Shaping a nanobody against a YbjN domain-containing protein

The target, a YbjN domain-containing protein from Alphaproteobacteria, poses a problem of mixed chemistry. At this site, aromatic side chains from a loop and a helix lie beside loops bearing both positive and negative charges. A binder has to cover nonpolar surface while making up for the water it strips from polar groups.

Target sequence: MAPSQNQHDILLGDPIELVTRFVTNQDWLLQRRAENAVLVEVPGKWCDYQLAVTWQHNEEAMQVTCRIDVRCENDRMGDIALLAALLNQQIFMGHLALDIGTGELELRHTLPLRGAGGATPEQIEDVVDIMLGECEHCFPAIYQVAQGALSANDAAAAVMFTTEGEA

Starting nanobody (VHH): EVQLVESGGGVVQPGGSLRLSCAASGFTFKNHAMSWVRQAPGKGPEWVSSIAKDEDGTMYADSVKGRFTISRDNSKNTLYLQMNSLRPEDTALYYCAKDITPRSYYGRSSQGTLVTVSS

Predicted structure:
Amino acid sequence: MAPSQNQHDILLGDPIELVTRFVTNQDWLLQRRAENAVLVEVPGKWCDYQLAVTWQHNEEAMQVTCRIDVRCENDRMGDIALLAALLNQQIFMGHLALDIGTGELELRHTLPLRGAGGATPEQIEDVVDIMLGECEHCFPAIYQVAQGALSANDAAAAVMFTTEGEA
Amino acid sequence: EVQLVESGGGVVQPGGSLRLSCAASGFTFKNHAMSWVRQAPGKGPEWVSSIAKDEDGTMYADSVKGRFTISRDNSKNTLYLQMNSLRPEDTALYYCAKDITPRSYYGRSSQGTLVTVSS
């Protein structure tokens, strides 16, 4: 028996409605709202992120993507692909996906909700906050590899050693 | 319109120091990360350093790490690059760019400031 099921009023809601409320309470630009989707521009430390949240009715799952506004030229594509693979070993939530045709990267995560009856506001906040944090954490490595300033191996190593603020 | 005006370049001996400035106008400076880029004669542009919107995040090319320090004063809409322990290979036209993405289109319109490191 799970104590949380019996101890508290667990407020479950429509994931898209909850995301809409959450982003409205932020100083974020709501670019598009549809019945099953929300598109938000989120200011980041380095750039603005394109955050997309969609509800997949047949799978009863919430998909979250965060597009990282860094474009990789063809001669850097191999290193960015290797970097994405290396960073994906470290990312707590989500995974980096590289569009080979455009050289663009996004962080993707799918939260299955079948059998739950909805999501809590805390789940929505955590997924969005964690994914944005992962994007911010990885951004310097992605940018420096895209610029040709670091190899993928060196950039991935730098991310691992700077996570906790050590010199 | 976006305007970026660089200053502080000059001729300096190896081991010397210079401080570059970039005065920004035509946009909300504090809402944008900023970069320094340099272009040596006969070479393509080389990214040097970037600073986040809130001054806490900085990035440096390996060739300048430990010698150069990027900073900003959001109240004066000004970006800085402190260059220490200068080397002949640092000789280049230095310019600032709004934002740090490949879409730093506005950096192409600035004149830059020339740094020459020679004895």

All structures and outcomes here are computed, and none is confirmed by experiment. Residues are numbered sequentially along each chain, not by an antibody scheme. Every swap is in the binder, and each variant is compared with the template, the best design so far.

Is the variant with methionine in place of Ala52 and tyrosine in place of Pro102 predicted to bind the target more tightly than the template?

Result: No; predicted binding is far weaker, and the template stays. Binder Ala52 rests against target Lys45 and Trp46, while binder Pro102 only grazes target Val70 and Arg71. The variant has no reliable placement on the target. Crowding by larger side chains is plausible, but neither swap can be singled out.

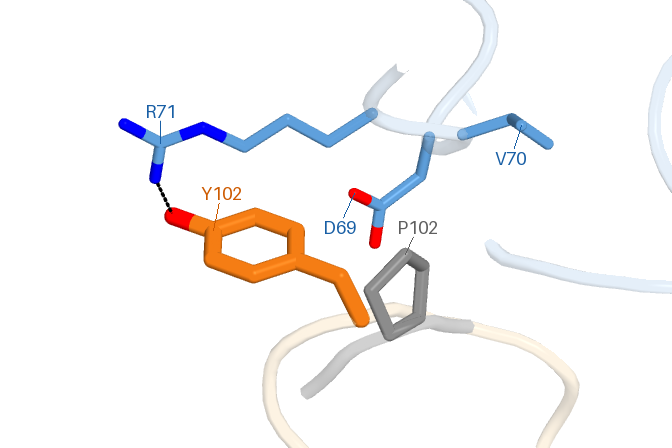
Tyrosine in place of Pro102 near target Asp69, Val70 and Arg71, with the old side chain gray, the new one orange and target residues blue. Throughout, dashed lines are the polar contacts of just the one model drawn; the text follows the consensus of the predictions, so the two can differ.

Is predicted binding lost with lysine in place of Thr101?

Result: No, it's preserved, and the template is unchanged. Threonine lightly brushes target Asp69 and Tyr143. Lysine's backbone hydrogen bonds to Tyr143, but binder Ile100 gives up its own backbone bond to that residue, which suggests an even trade.

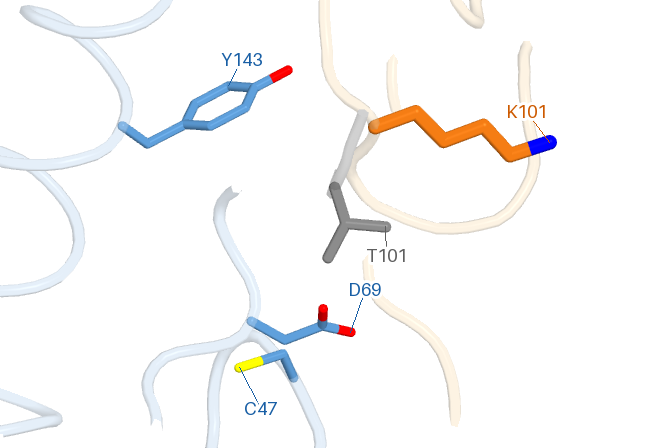
Lysine in place of Thr101, with target Cys47, Asp69 and Tyr143.

What do leucine in place of Ile51 and asparagine in place of Lys53 do to binding?

Result: They weaken predicted binding and are dropped. Either residue at position 51 hardly meets target Trp46. Asparagine keeps lysine's hydrogen bonds to the backbone of target Gly44 and Lys45 but, being neutral, loses the salt bridge with target Asp48. That loss is a likely cause, though the swaps are not tested separately.

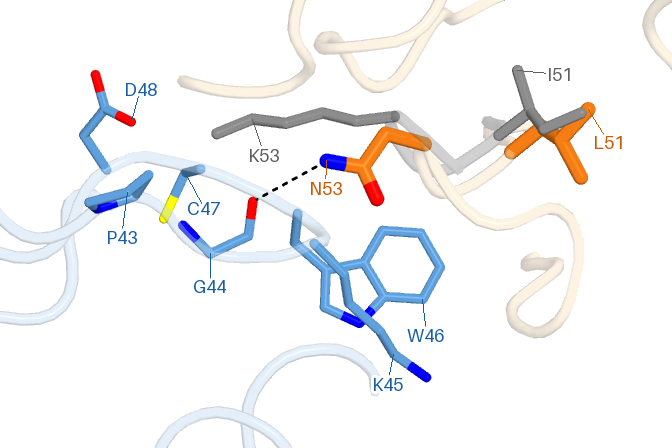
Asparagine in place of Lys53 and leucine in place of Ile51, along target Pro43 to Asp48.

Rank serine in place of Pro102 against the template: which binds the target more strongly?

Result: The variant is predicted to be stronger and becomes the template. Proline only skims target Val70 and Arg71, and has no backbone NH to donate. Serine lies against Arg71 and hydrogen bonds to target Asp69, both backbone to backbone and through its side chain. Binder Ile100 loses its backbone bond to target Tyr143, but binder Arg103 is no longer near the like charge of target Arg71. New polar contacts and less repulsion may both help.

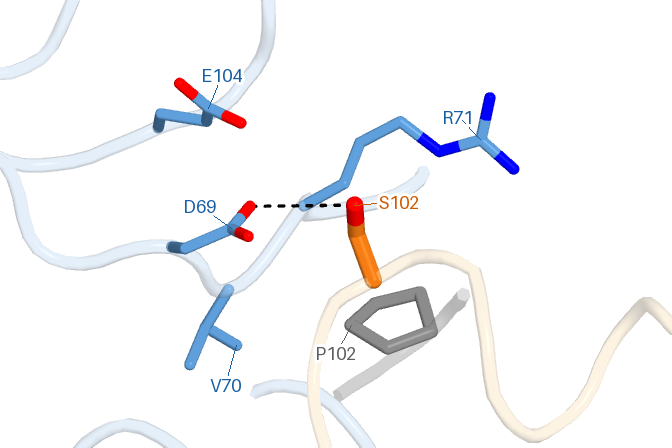
Serine in place of Pro102, with target Asp69, Val70 and Arg71.

Is histidine in place of Thr101 an upgrade?

Result: No, the prediction is more of a sidegrade, so threonine stays. Contact with target Asp69 gives way to hydrogen bonds from histidine's backbone to target Tyr143 and Gln147. Binder Arg103 and Ser104 engage target Glu73, but Arg103 also nears the positive target Arg76, so gains and costs may cancel.

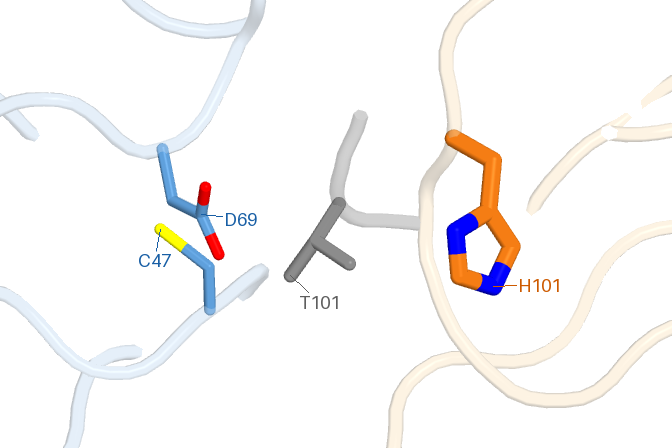
Histidine in place of Thr101, with target Cys47 and Asp69.

Tighter or looser binding with phenylalanine in place of Ser35?

Result: Much looser, as modelled, and the swap is discarded. The small serine just reaches target Tyr143, and with phenylalanine no dependable complex emerges. A rigid ring may be hard to accommodate beside that tyrosine.

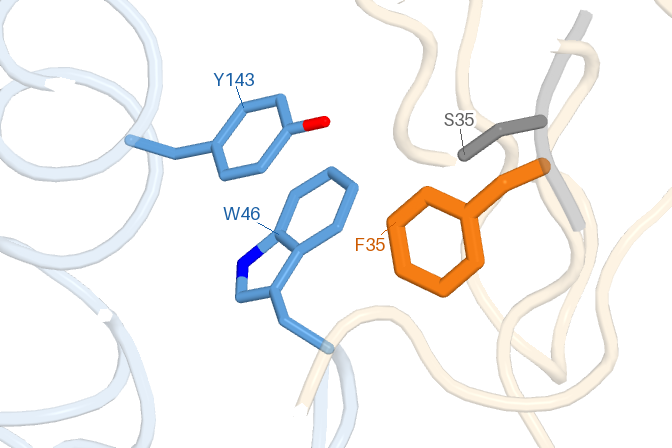
Phenylalanine in place of Ser35, with target Trp46 and Tyr143.

Does the variant with threonine in place of Asp54 bind the target more tightly than the template?

Result: No, predicted binding is essentially unchanged, and aspartate remains. It makes only glancing contact with target Lys45, and threonine makes no consistent contact. Binder Arg103 comes near target Arg76 without evident cost. Position 54 seems peripheral.

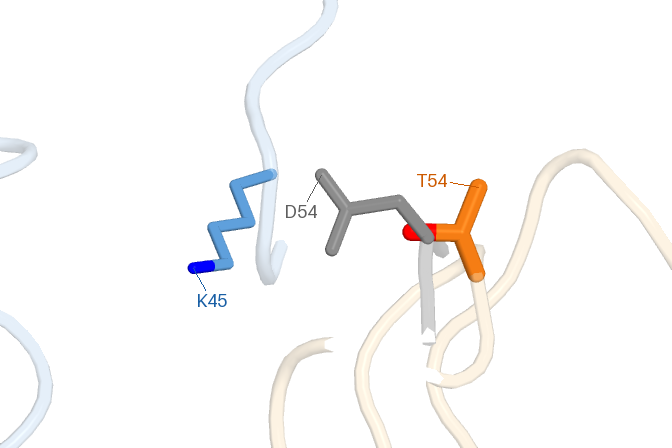
Threonine in place of Asp54, with target Lys45.

Is binding lost with asparagine in place of Met59?

Result: Yes, predicted binding declines sharply, so methionine is kept. Its flexible, nonpolar chain nestles against target Trp46, Pro140, Tyr143 and Gln144, spanning loop and helix. The variant cannot be placed with confidence, probably because a shorter, polar amide covers this largely hydrophobic patch poorly.

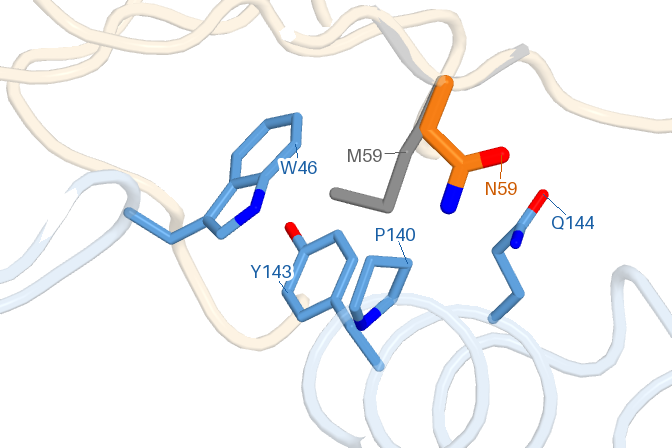
Asparagine in place of Met59, laid onto the template's pose, with target Trp46, Pro140, Tyr143 and Gln144.

What does lysine in place of Ser102 do to binding?

Result: Nothing notable; computed binding holds steady and serine stays. Serine's hydrogen bonds to target Asp69 and its contact with target Arg71 are exchanged for a salt bridge with Asp69. Binder Ile100 also regains its backbone bond to target Tyr143. One set of polar contacts appears to substitute for another.

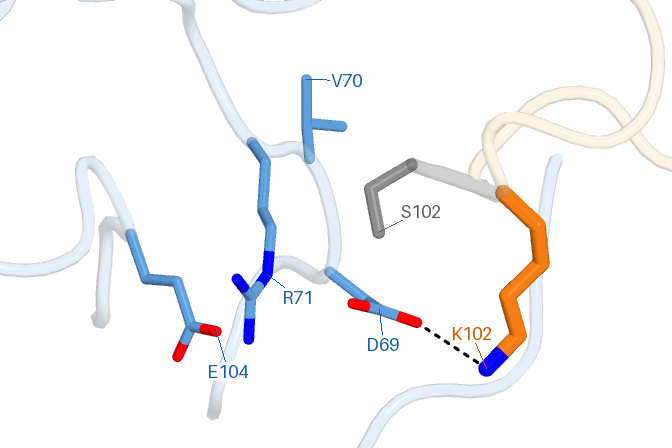
Lysine in place of Ser102, with target Asp69, Val70 and Arg71.

Rank tryptophan in place of Ser35 against the template: which binds more strongly?

Result: The template is predicted to bind more strongly and is retained. Tryptophan presses on target Phe139 and Tyr143, where serine scarcely reaches Tyr143. However, binder Ile100 comes away from target Trp46 and Phe139, and binder Lys53 loses its salt bridge with target Asp48. The ring seems to displace useful contacts. Why it does less harm than the smaller phenylalanine is unclear.

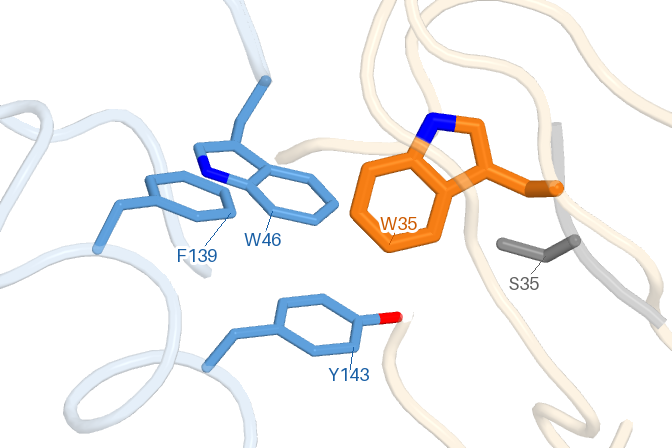
Tryptophan in place of Ser35, with target Trp46, Phe139 and Tyr143.

Is valine in place of Ala52 an upgrade?

Result: No, it is a large predicted downgrade, and alanine stays. Alanine's methyl group fits against target Lys45 and Trp46, whereas the valine variant finds no convincing binding mode. Such a cost for a modest, branched addition suggests there is very little room here.

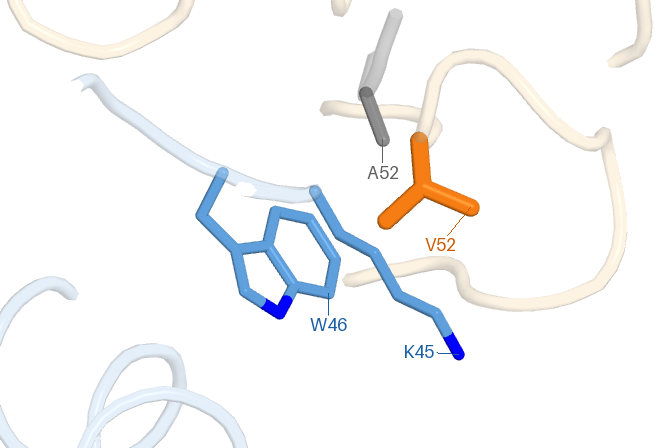
Valine in place of Ala52, with target Lys45 and Trp46.

Tighter or looser binding with glutamate in place of Lys53?

Result: Far looser in the prediction, so lysine is retained. It lies along target Gly44 and Lys45, hydrogen bonds to their backbone and pairs with target Asp48. The variant yields no trustworthy complex. Reversing the charge probably turns attraction to Asp48 into repulsion, consistent with the milder loss in the variant carrying neutral asparagine here.

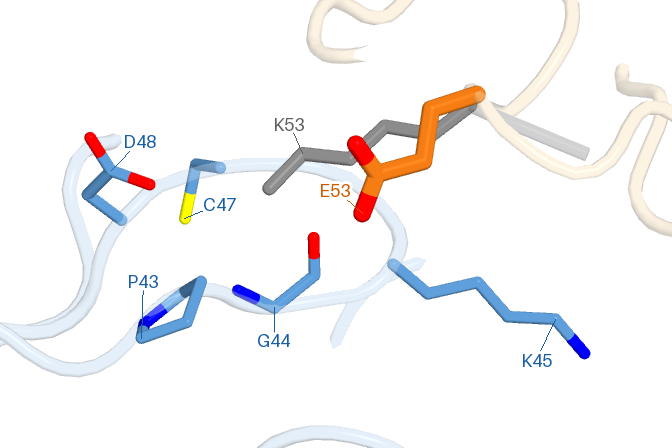
Glutamate in place of Lys53, with target Gly44, Lys45 and Asp48.

Does the variant with leucine in place of Ile100 and lysine in place of Thr101 bind more tightly than the template?

Result: Yes, it is predicted to bind more tightly, and both swaps enter the template. Leucine covers target Trp46, Phe139 and Tyr143, as isoleucine does. Lysine turns simple contact with target Asp69 into a salt bridge, and its backbone bonds to target Gln147. Target Glu73 gains a salt bridge with binder Arg103 and a hydrogen bond from the backbone of binder Ser104. Lysine alone makes no difference in the starting design, but that design has Pro102, so the credit here belongs to the pair.

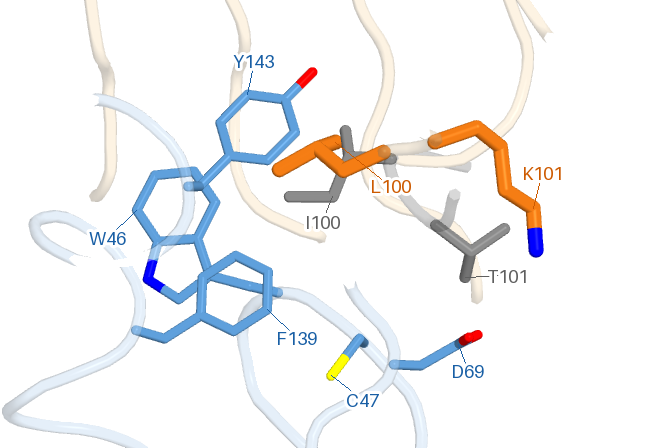
Leucine in place of Ile100 and lysine in place of Thr101, with target Trp46, Asp69, Phe139 and Tyr143.

Is binding lost with aspartate in place of Tyr105?

Result: No, predicted binding improves, and this variant becomes the template. Tyrosine only brushes target Arg71, whereas aspartate forms a salt bridge with it. Binder Ser102 and Ser104 also gain hydrogen bonds to that arginine. Binder Lys101 loses its salt bridge with target Asp69 but adds a backbone bond to target Tyr143. Surrounding the arginine's positive charge with oxygen atoms plausibly explains the gain.

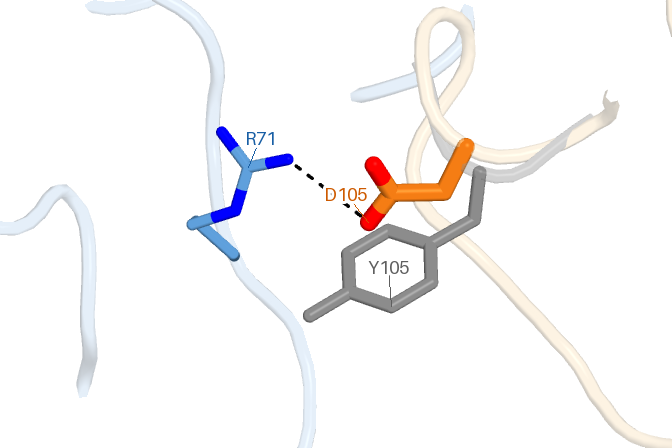
Aspartate in place of Tyr105, with target Arg71.

What do tryptophan in place of Ala52 and tyrosine in place of Lys53 do to binding?

Result: They greatly weaken modelled binding, and neither is kept. Tryptophan still contacts target Lys45 and Trp46. Tyrosine leans on Lys45 but lacks lysine's hydrogen bonds to that loop and its salt bridge with target Asp48. Binder Arg103 also loses a backbone bond to target Glu73. Bulk at 52 and lost charge at 53 both fit earlier results, and either could be responsible.

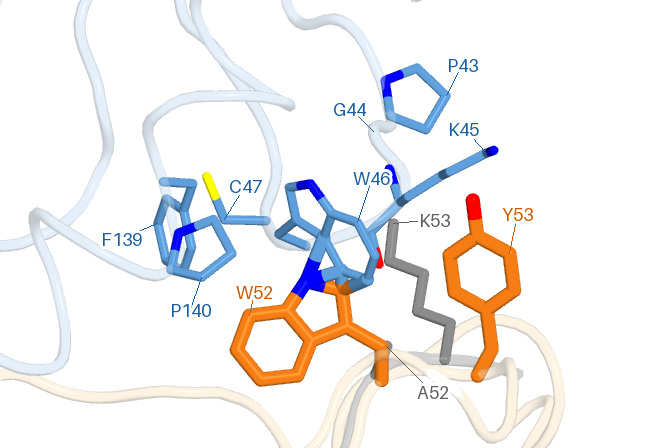
Tyrosine in place of Lys53 and tryptophan in place of Ala52, with target Gly44, Lys45 and Trp46.

Rank the variant with glutamate in place of Asp54 and glutamine in place of Lys101 against the template: which binds more strongly?

Result: Neither; they look equivalent in the prediction, and the template stands. Position 54 loses its faint contact with target Lys45, while the backbone of binder Asp56 gains a hydrogen bond to it. Glutamine keeps lysine's bonds to target Tyr143 and Gln147. These use the binder's backbone, which may be why the side chain matters little.

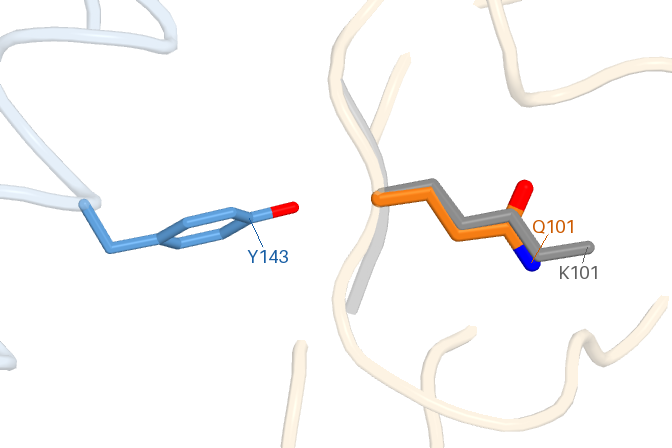
Glutamine in place of Lys101, with target Tyr143.

Is isoleucine in place of Ala33, together with asparagine in place of Ser102, an upgrade?

Result: No, it is a steep predicted downgrade and is set aside. Isoleucine keeps alanine's contact with target Trp46 and reaches target Tyr143, which also gains hydrogen bonds from binder Ser35 and Ser50. Yet binder Leu100 leaves target Trp46 and Phe139, and binder Trp47 leaves target Gln147. Asparagine loses the hydrogen bonds that serine now makes to target Arg71 and Glu73. Both the aromatic and the charged patch are disturbed, and the swaps' effects cannot be separated.

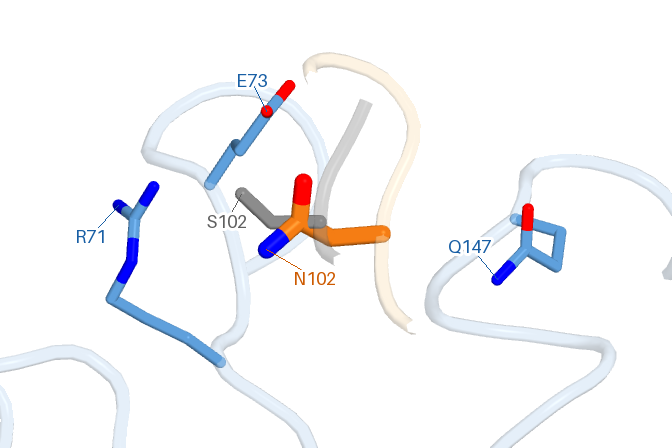
Asparagine in place of Ser102, with target Arg71, Glu73 and Gln147.

The best design overall has leucine in place of Ile100, lysine in place of Thr101, serine in place of Pro102 and aspartate in place of Tyr105, all in the CDR3 loop. It is predicted to bind far better than the start, with a confidently modelled interface.

Final sequence: EVQLVESGGGVVQPGGSLRLSCAASGFTFKNHAMSWVRQAPGKGPEWVSSIAKDEDGTMYADSVKGRFTISRDNSKNTLYLQMNSLRPEDTALYYCAKDLKSRSDYGRSSQGTLVTVSS

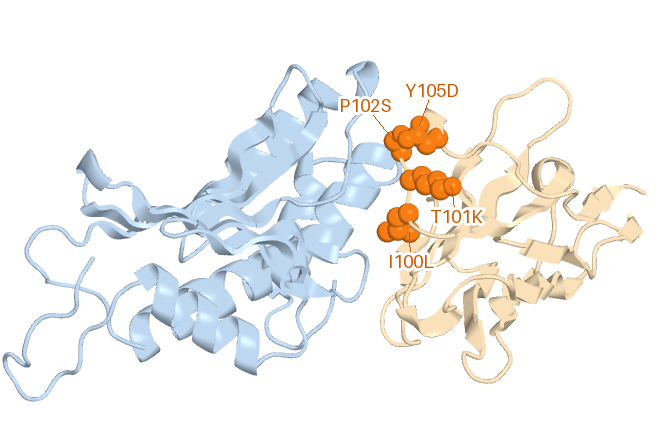
The whole final complex, with the target pale blue, the binder pale orange and side chains that differ from the start as orange spheres.

The predictions favor nonpolar cover for the patch around target Trp46, Phe139 and Tyr143, supplied by binder Ala33, Trp47, Met59 and Leu100. Beside it, they favor a small alanine at binder position 52 and a lysine at 53 that can reach target Asp48.

At the target's charged loop, they favor complementary polar groups. Binder Ser102 and Ser104 hydrogen bond to target Arg71 and Glu73, binder Asp105 pairs with target Arg71, and binder Arg103 pairs with target Glu73 and Asp75. Binder positions 54 and 101 tolerate several polar side chains. The swaps to avoid, by these predictions, are aromatic rings at 35, added bulk at 52, a negative charge at 53 and a short polar residue at 59. Removing the charge at 53, enlarging 33 and putting asparagine at 102 are also suspect, though each is seen only alongside another swap.